Interviewer: The target is a BspA family leucine-rich repeat surface protein.

Target sequence: MKQIIVENKQHLLELLKDENLDLLSLDISKLDDLSEVFKGSKRKNFSGIGTWDTSNVKNMREMFAYAEHFNENIND

Starting antibody Fv: VH: EVQLVESGGGLIQPGGSLRLSCVVSGFNVYNWFMSWIRQAPGKGLEWVSVIAGKKKTLYADSVKGRFTISRDSSQNTLYLQMNSLRAEDTAVYYCARFVGTLDAWGQGTLVTVSS VL: DIQMTQSPSPLSASVGDRVTITCQASQDIYSALNWYQQKPGKAPKLLIHDATKLRAGVPSRFSGSGSGTDFTFTISSLQPEDIATYYCQQWVMFKLTFGGGTKVEIK

Predicted structure:
Amino acid sequence: MKQIIVENKQHLLELLKDENLDLLSLDISKLDDLSEVFKGSKRKNFSGIGTWDTSNVKNMREMFAYAEHFNENIND
Amino acid sequence: EVQLVESGGGLIQPGGSLRLSCVVSGFNVYNWFMSWIRQAPGKGLEWVSVIAGKKKTLYADSVKGRFTISRDSSQNTLYLQMNSLRAEDTAVYYCARFVGTLDAWGQGTLVTVSS
Amino acid sequence: DIQMTQSPSPLSASVGDRVTITCQASQDIYSALNWYQQKPGKAPKLLIHDATKLRAGVPSRFSGSGSGTDFTFTISSLQPEDIATYYCQQWVMFKLTFGGGTKVEIK
């Protein structure tokens, strides 16, 4: 359920300062640049990114660079 | 507990089609970026395809136009539809979750393309 | 179309040796490079992400360095359980190309 229309990359960066924000709530379909949006993020849960309409996105460079916490909860 | 289980591999003649399945538990396949990786017997790892969002899919040049990645949230399953198969497509196929790394992998399913 | 060139392949060393594996990218990939370990019959396991960051639970004898186009993976003191094939993998623009692999064997 998309409840927040993200207007531009700066708006997304402001929203993502809340590392507990539910990513399913974001409509990012207006964006063409997701580069570095999670760079250095301490977010523990990236669930919801698969639902993002990224069809207009031309740049995903370093989107997850130095994100650290997804190393948890992996079944070896 | 995250688990990924591939199935649907087998022996097929050149020109044939197969659909691979990857049943996921411990997370919703629709909520994450997902990828297929293959490894020919005795060879290195080769990336095949990724779903990077609701409508964005990317493919290796060697499979573009022949393979289609998709997912079904109701069955929590990732698919790889493989058409026009060639001998060089013979490999173990892995599904994996992608989040800047391939952080969770299945055990693989073997596809053999031979006349 | 980023090419990843990995060397050496194969590599033989003694227990306790320092092992160094290199990976070169055909263009700048920043630090978007991961290192995986694969043992026979098993799926690969992530060891290092973002060129230098050790995954939780990975022994400290493993390390990575580099950025841009030249990357190095090091095992400071090779142990018998480190027999495996090691792969680098870049993920710039989500085309997830792998190096050719380095099979590490113990003499």

All structures and effects of sequence changes here are computed predictions, not measurements.

Numbering each chain sequentially, what does light-chain K53R do in CDR-L2?

Designer: Predicted binding is about unchanged. Lysine rests against target Y66, and so does arginine, which suggests that either long, positive side chain can lie along that ring. A few contacts come and go elsewhere, and the starting sequence remains the working design.

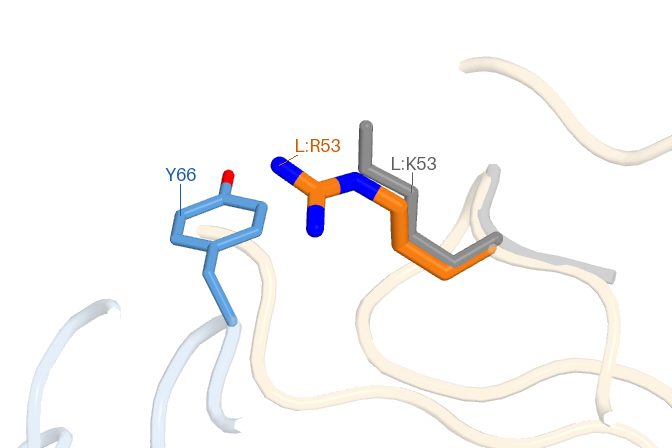
Light-chain K53R beside target Y66, with the old side chain gray, the new one orange and the target blue. These views use one predicted model apiece and draw its polar contacts as dashes; the discussion ignores those that don't recur across predictions.

Interviewer: What about heavy-chain T101V + light-chain Y30R, in CDR-H3 and CDR-L1?

Designer: Predicted binding is stronger, and both replacements enter the working design. Valine keeps threonine's contact with target F70 while offering a wholly nonpolar surface. The light-chain tyrosine lay against target R61 and E62, whereas arginine forms salt bridges with target E36 and E62. Both changes make chemical sense, but they arrive together, so neither can take the credit alone.

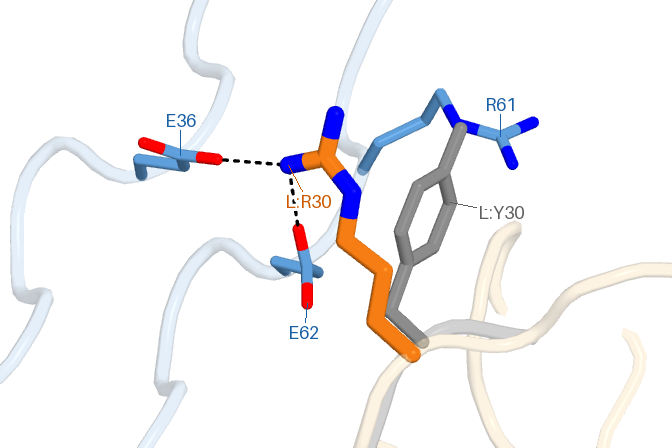
Light-chain Y30R with target E36, R61 and E62.

Interviewer: How does light-chain L54Y fare in CDR-L2?

Designer: It is predicted to be helpful and is carried forward. Leucine only grazes target N71, and tyrosine does no more, so the contacts do not explain the gain.

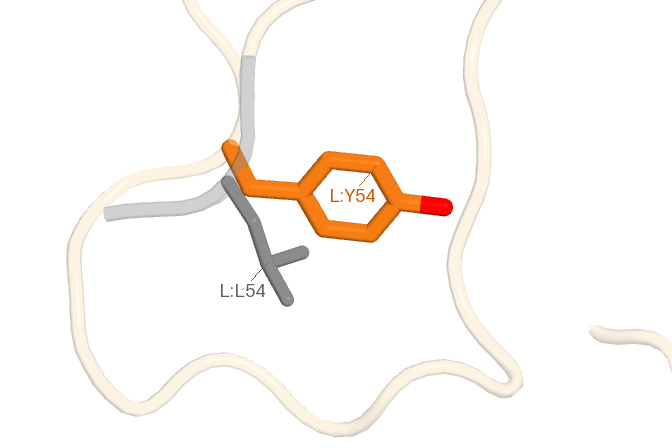
Light-chain L54Y, with no target residue near enough to draw.

Interviewer: And light-chain F94L, in CDR-L3?

Designer: This replacement is predicted to be harmless, with no clear benefit, so phenylalanine stays. Both side chains sit against target M60. That flexible, nonpolar methionine seems to accept an aliphatic neighbor as readily as an aromatic one.

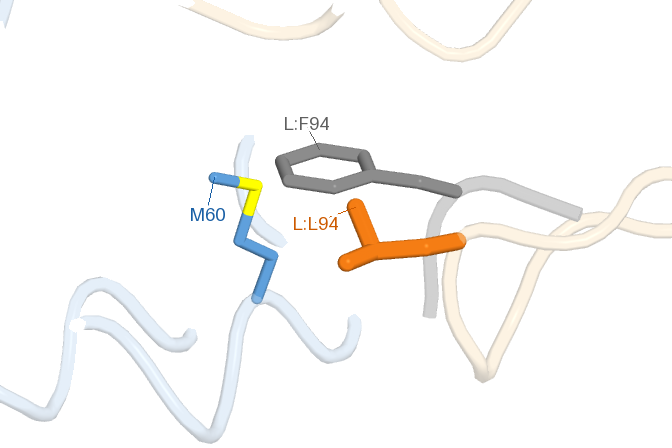
Light-chain F94L beside target M60.

Interviewer: What happens with light-chain D50E + A56L, both in CDR-L2?

Designer: Predicted binding is weaker, and neither is kept. Aspartate lies against target A65 and Y66 and hydrogen-bonds to the Y66 backbone. Glutamate, one carbon longer, keeps the packing but loses the bond. At light-chain position 56, alanine and leucine both merely skim the target around F70 and N71. The lost bond is a plausible cause, though this variant cannot separate the replacements.

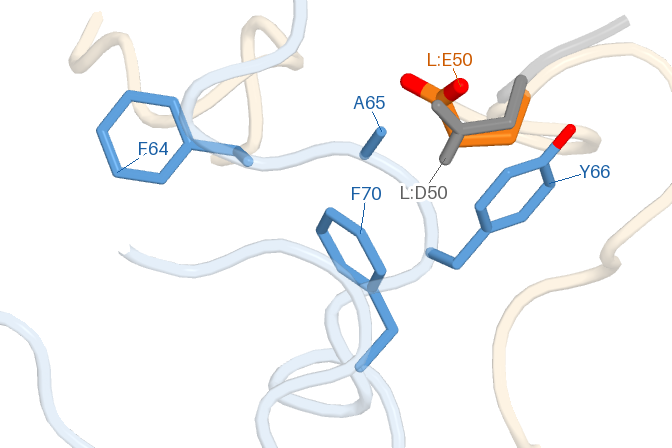
Light-chain D50E with target F64, A65, Y66 and F70.

Interviewer: What comes of heavy-chain Y30S + G53S, in CDR-H1 and CDR-H2?

Designer: Predicted binding is greatly reduced. In the working design, the tyrosine leans on target T51, and the glycine lies just within reach of target I49, G50, W52 and T54. The variant cannot be placed reliably, so its contacts are unknown. Removing the ring, crowding the glycine's space, or both could be responsible. The pair is dropped.

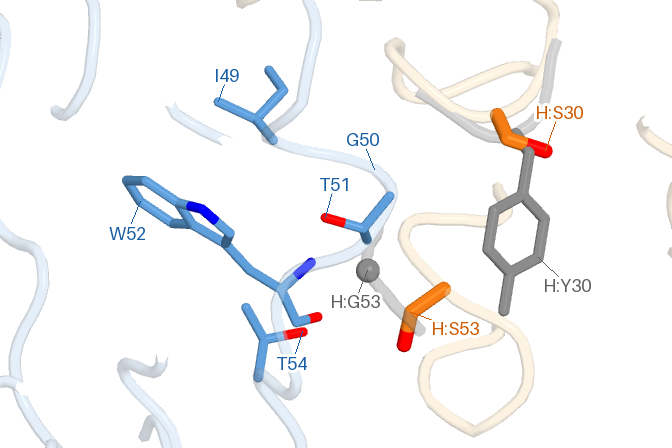
Heavy-chain Y30S + G53S laid onto the earlier pose, with target I49, G50, T51, W52 and T54.

Interviewer: What does heavy-chain F33Q do in CDR-H1?

Designer: It is predicted to be very harmful. Phenylalanine covers a largely nonpolar patch formed by target I49, G50, M60, M63 and F64. With glutamine, no dependable arrangement of the complex emerges. A polar amide is probably a poor substitute for a broad hydrophobic ring here.

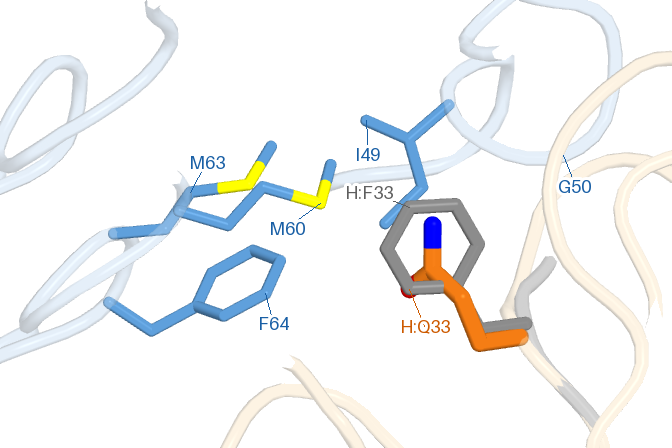
Heavy-chain F33Q laid onto the earlier pose, with target I49, G50, M60, M63 and F64.

Interviewer: And heavy-chain F33I at the same position?

Designer: Predicted binding is again far weaker than for the working design, and the antibody's placement is uncertain. Isoleucine is hydrophobic, so that property alone appears insufficient. Its shorter, branched shape may fail to span the patch from target I49 to F64. Phenylalanine stays.

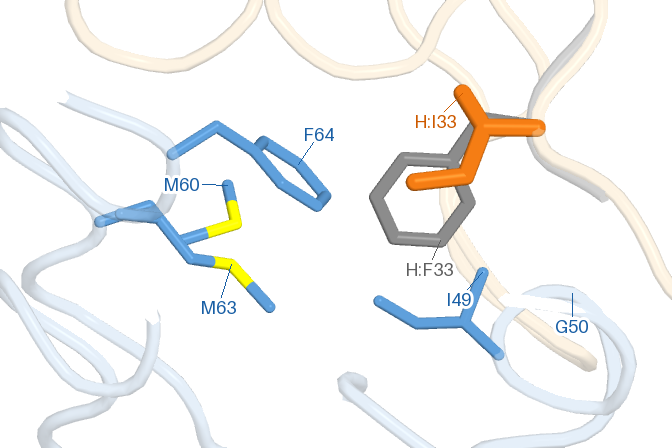
Heavy-chain F33I with target I49, G50, M60, M63 and F64.

Interviewer: How about heavy-chain G100Y, in CDR-H3?

Designer: Predicted binding is sharply reduced, so the variant is set aside. Glycine only brushes target F64. Tyrosine presses against target F64 and A67 and hydrogen-bonds to the A67 backbone. Elsewhere, however, heavy-chain N31, F33 and K56 lose their packing against target S47, M63 and T54, respectively. Making room for the ring may unsettle the wider interface, outweighing the local gains.

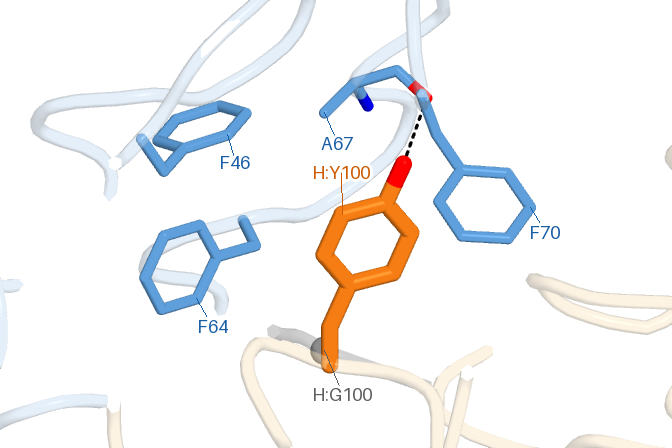
Heavy-chain G100Y with target F46, F64, A67 and F70.

Interviewer: What does heavy-chain G100L give?

Designer: Much weaker predicted binding, and no trustworthy pose from which to read new contacts. Since an aromatic and an aliphatic side chain both fare badly, I infer that space near target F64 is tight, or that the loop needs a backbone shape that glycine adopts easily. Glycine is retained.

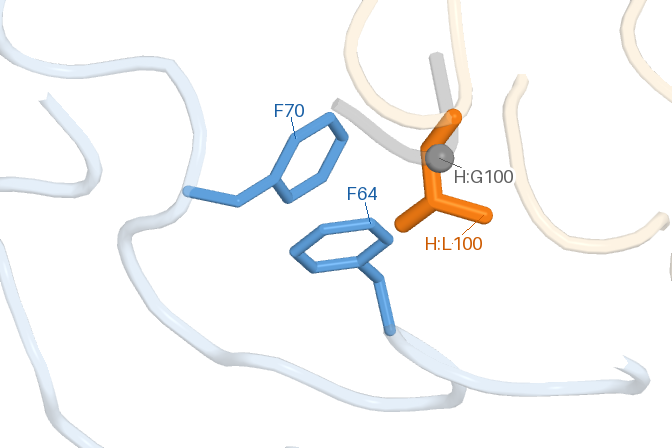
Heavy-chain G100L with target F64 and F70.

Interviewer: What is the outcome for heavy-chain N31V, in CDR-H1?

Designer: The replacement is predicted to be strongly harmful and is not kept. Asparagine hydrogen-bonds to target S47 and nestles against S47 and G48, while its backbone bonds to that of target G48, I49 and G50. Valine preserves the backbone bonds and touches target S47 and T51, but gives up the S47 hydrogen bond and the G48 packing. Its branching close to the backbone may fit this stretch poorly.

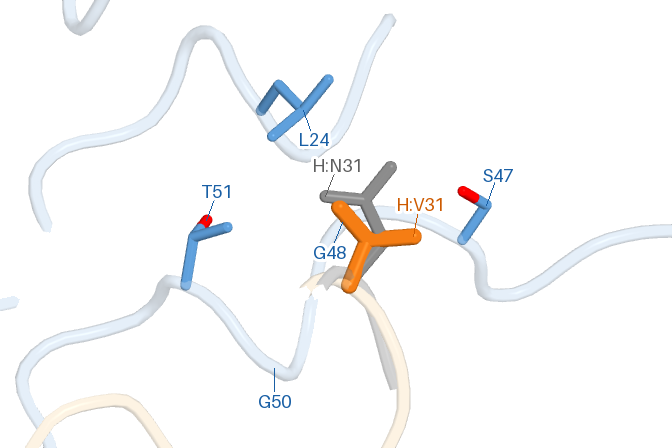
Heavy-chain N31V with target L24, S47, G48, G50 and T51.

Interviewer: And heavy-chain N31M?

Designer: Predicted binding is essentially unchanged, and the working design keeps asparagine. Methionine holds the backbone bonds and the packing against target S47 and G48, and also reaches target L24. It lacks the S47 hydrogen bond too, so that bond seems dispensable, at least when other contacts compensate. Unlike valine, asparagine and methionine are unbranched at the first side-chain carbon, which may let them settle against target G48.

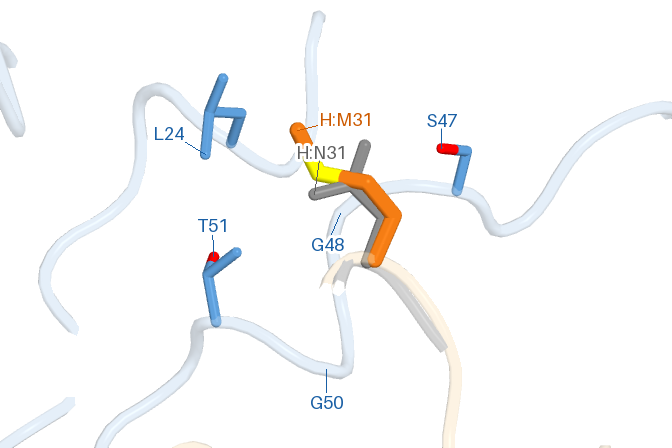
Heavy-chain N31M with target L24, S47, G48, G50 and T51.

Interviewer: How does heavy-chain F33L compare with the working design?

Designer: Its predicted binding is far weaker, and the complex has no reliable geometry. Leucine thus joins isoleucine and glutamine in failing to replace phenylalanine. The patch around target I49, G50 and F64 probably favors the size and flat face of the ring, which is kept.

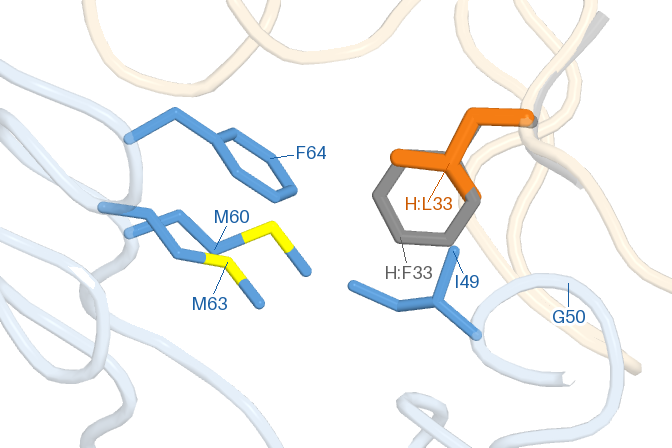
Heavy-chain F33L with target I49, G50, M60, M63 and F64.

Interviewer: What about heavy-chain G53E, in CDR-H2?

Designer: Predicted binding is severely reduced, and glycine stays. The antibody is modelled in a different pose. Glycine sat near target I49, G50, W52 and T54, whereas glutamate lies against target E62 and F64 and bonds to the backbone of F64 and A65. The original arrangement probably cannot accommodate a large, charged side chain. Tight space would also fit the earlier serine variant, although that carried another replacement.

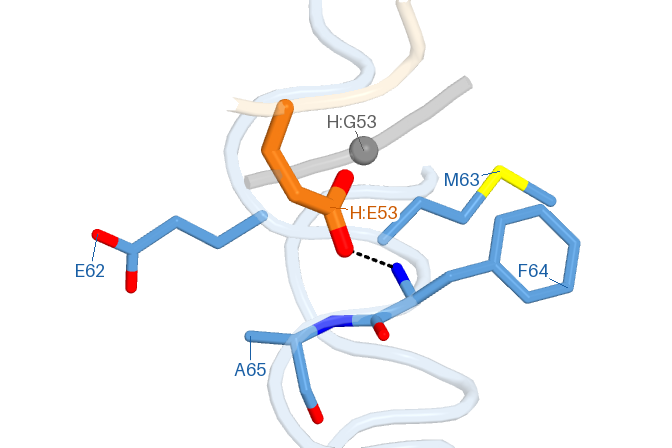
Heavy-chain G53E, with the old binder laid onto the new pose, beside target E62, M63, F64 and A65.

Interviewer: What does light-chain A32S do in CDR-L1?

Designer: Predicted binding is improved, and serine joins the working design. Alanine had no consistent target contact, while serine brings a small polar group to the edge of target E62. Light-chain R55 also gains a bond to the target E72 backbone, and heavy-chain F33 loses its contact with target M63. That same bond appeared with light-chain F94L without benefit, so the contacts offer no firm explanation.

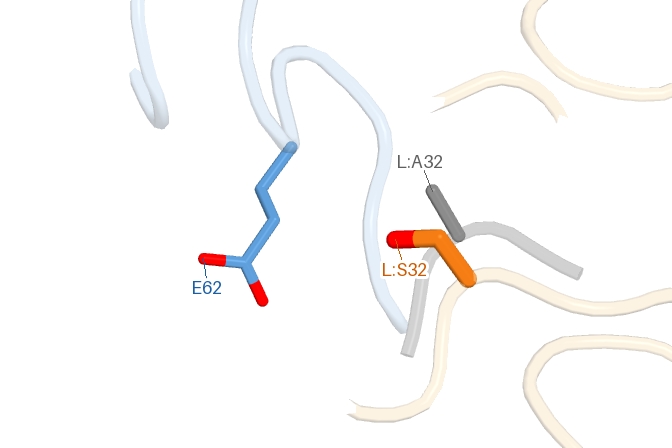
Light-chain A32S beside target E62.

Interviewer: Which design is best overall?

Designer: The one carrying heavy-chain T101V and light-chain Y30R + A32S + L54Y. Its predicted binding is far stronger than that of the starting antibody, and its interface is modelled with confidence.

Final sequence: VH: EVQLVESGGGLIQPGGSLRLSCVVSGFNVYNWFMSWIRQAPGKGLEWVSVIAGKKKTLYADSVKGRFTISRDSSQNTLYLQMNSLRAEDTAVYYCARFVGVLDAWGQGTLVTVSS VL: DIQMTQSPSPLSASVGDRVTITCQASQDIRSSLNWYQQKPGKAPKLLIHDATKYRAGVPSRFSGSGSGTDFTFTISSLQPEDIATYYCQQWVMFKLTFGGGTKVEIK

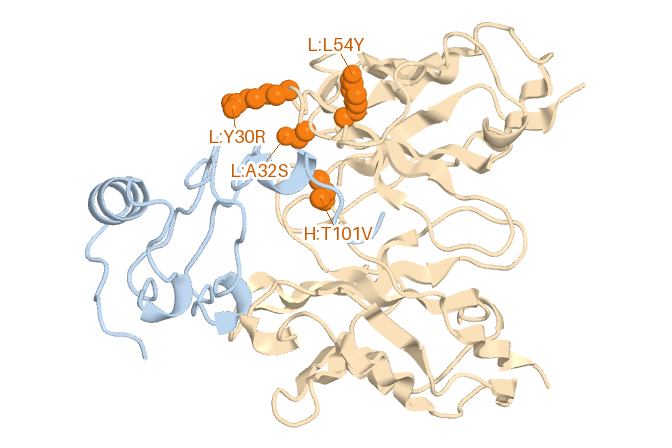
The whole final complex, with the target pale blue, the binder pale orange and side chains that differ from the start as orange spheres.

Interviewer: What does this target want from a binder?

Designer: The predictions favor a hydrophobic center, with phenylalanine at heavy-chain position 33 against target I49, G50 and F64. Heavy-chain W32 and V99 and light-chain W91 extend that nonpolar cover, though no variant tests them. Heavy-chain V101 meets target F70, and either phenylalanine or leucine at light-chain position 94 suits target M60.

Around that center, they favor asparagine or methionine at heavy-chain position 31, with its backbone paired to target G48 through G50. The preferred design also has light-chain R30 facing the acidic target E36 and E62, and the short light-chain D50 bonding to the target Y66 backbone, although the evidence for both comes from paired replacements. Light-chain position 53 takes lysine or arginine, and light-chain S32 and Y54 are favored for reasons that remain unclear.

The predictions argue against trading the heavy-chain F33 ring for an aliphatic or polar side chain, placing valine at heavy-chain position 31, or adding bulk at heavy-chain G53 and G100. Those glycines hardly touch the target, yet the modelled fit appears to depend on keeping them small.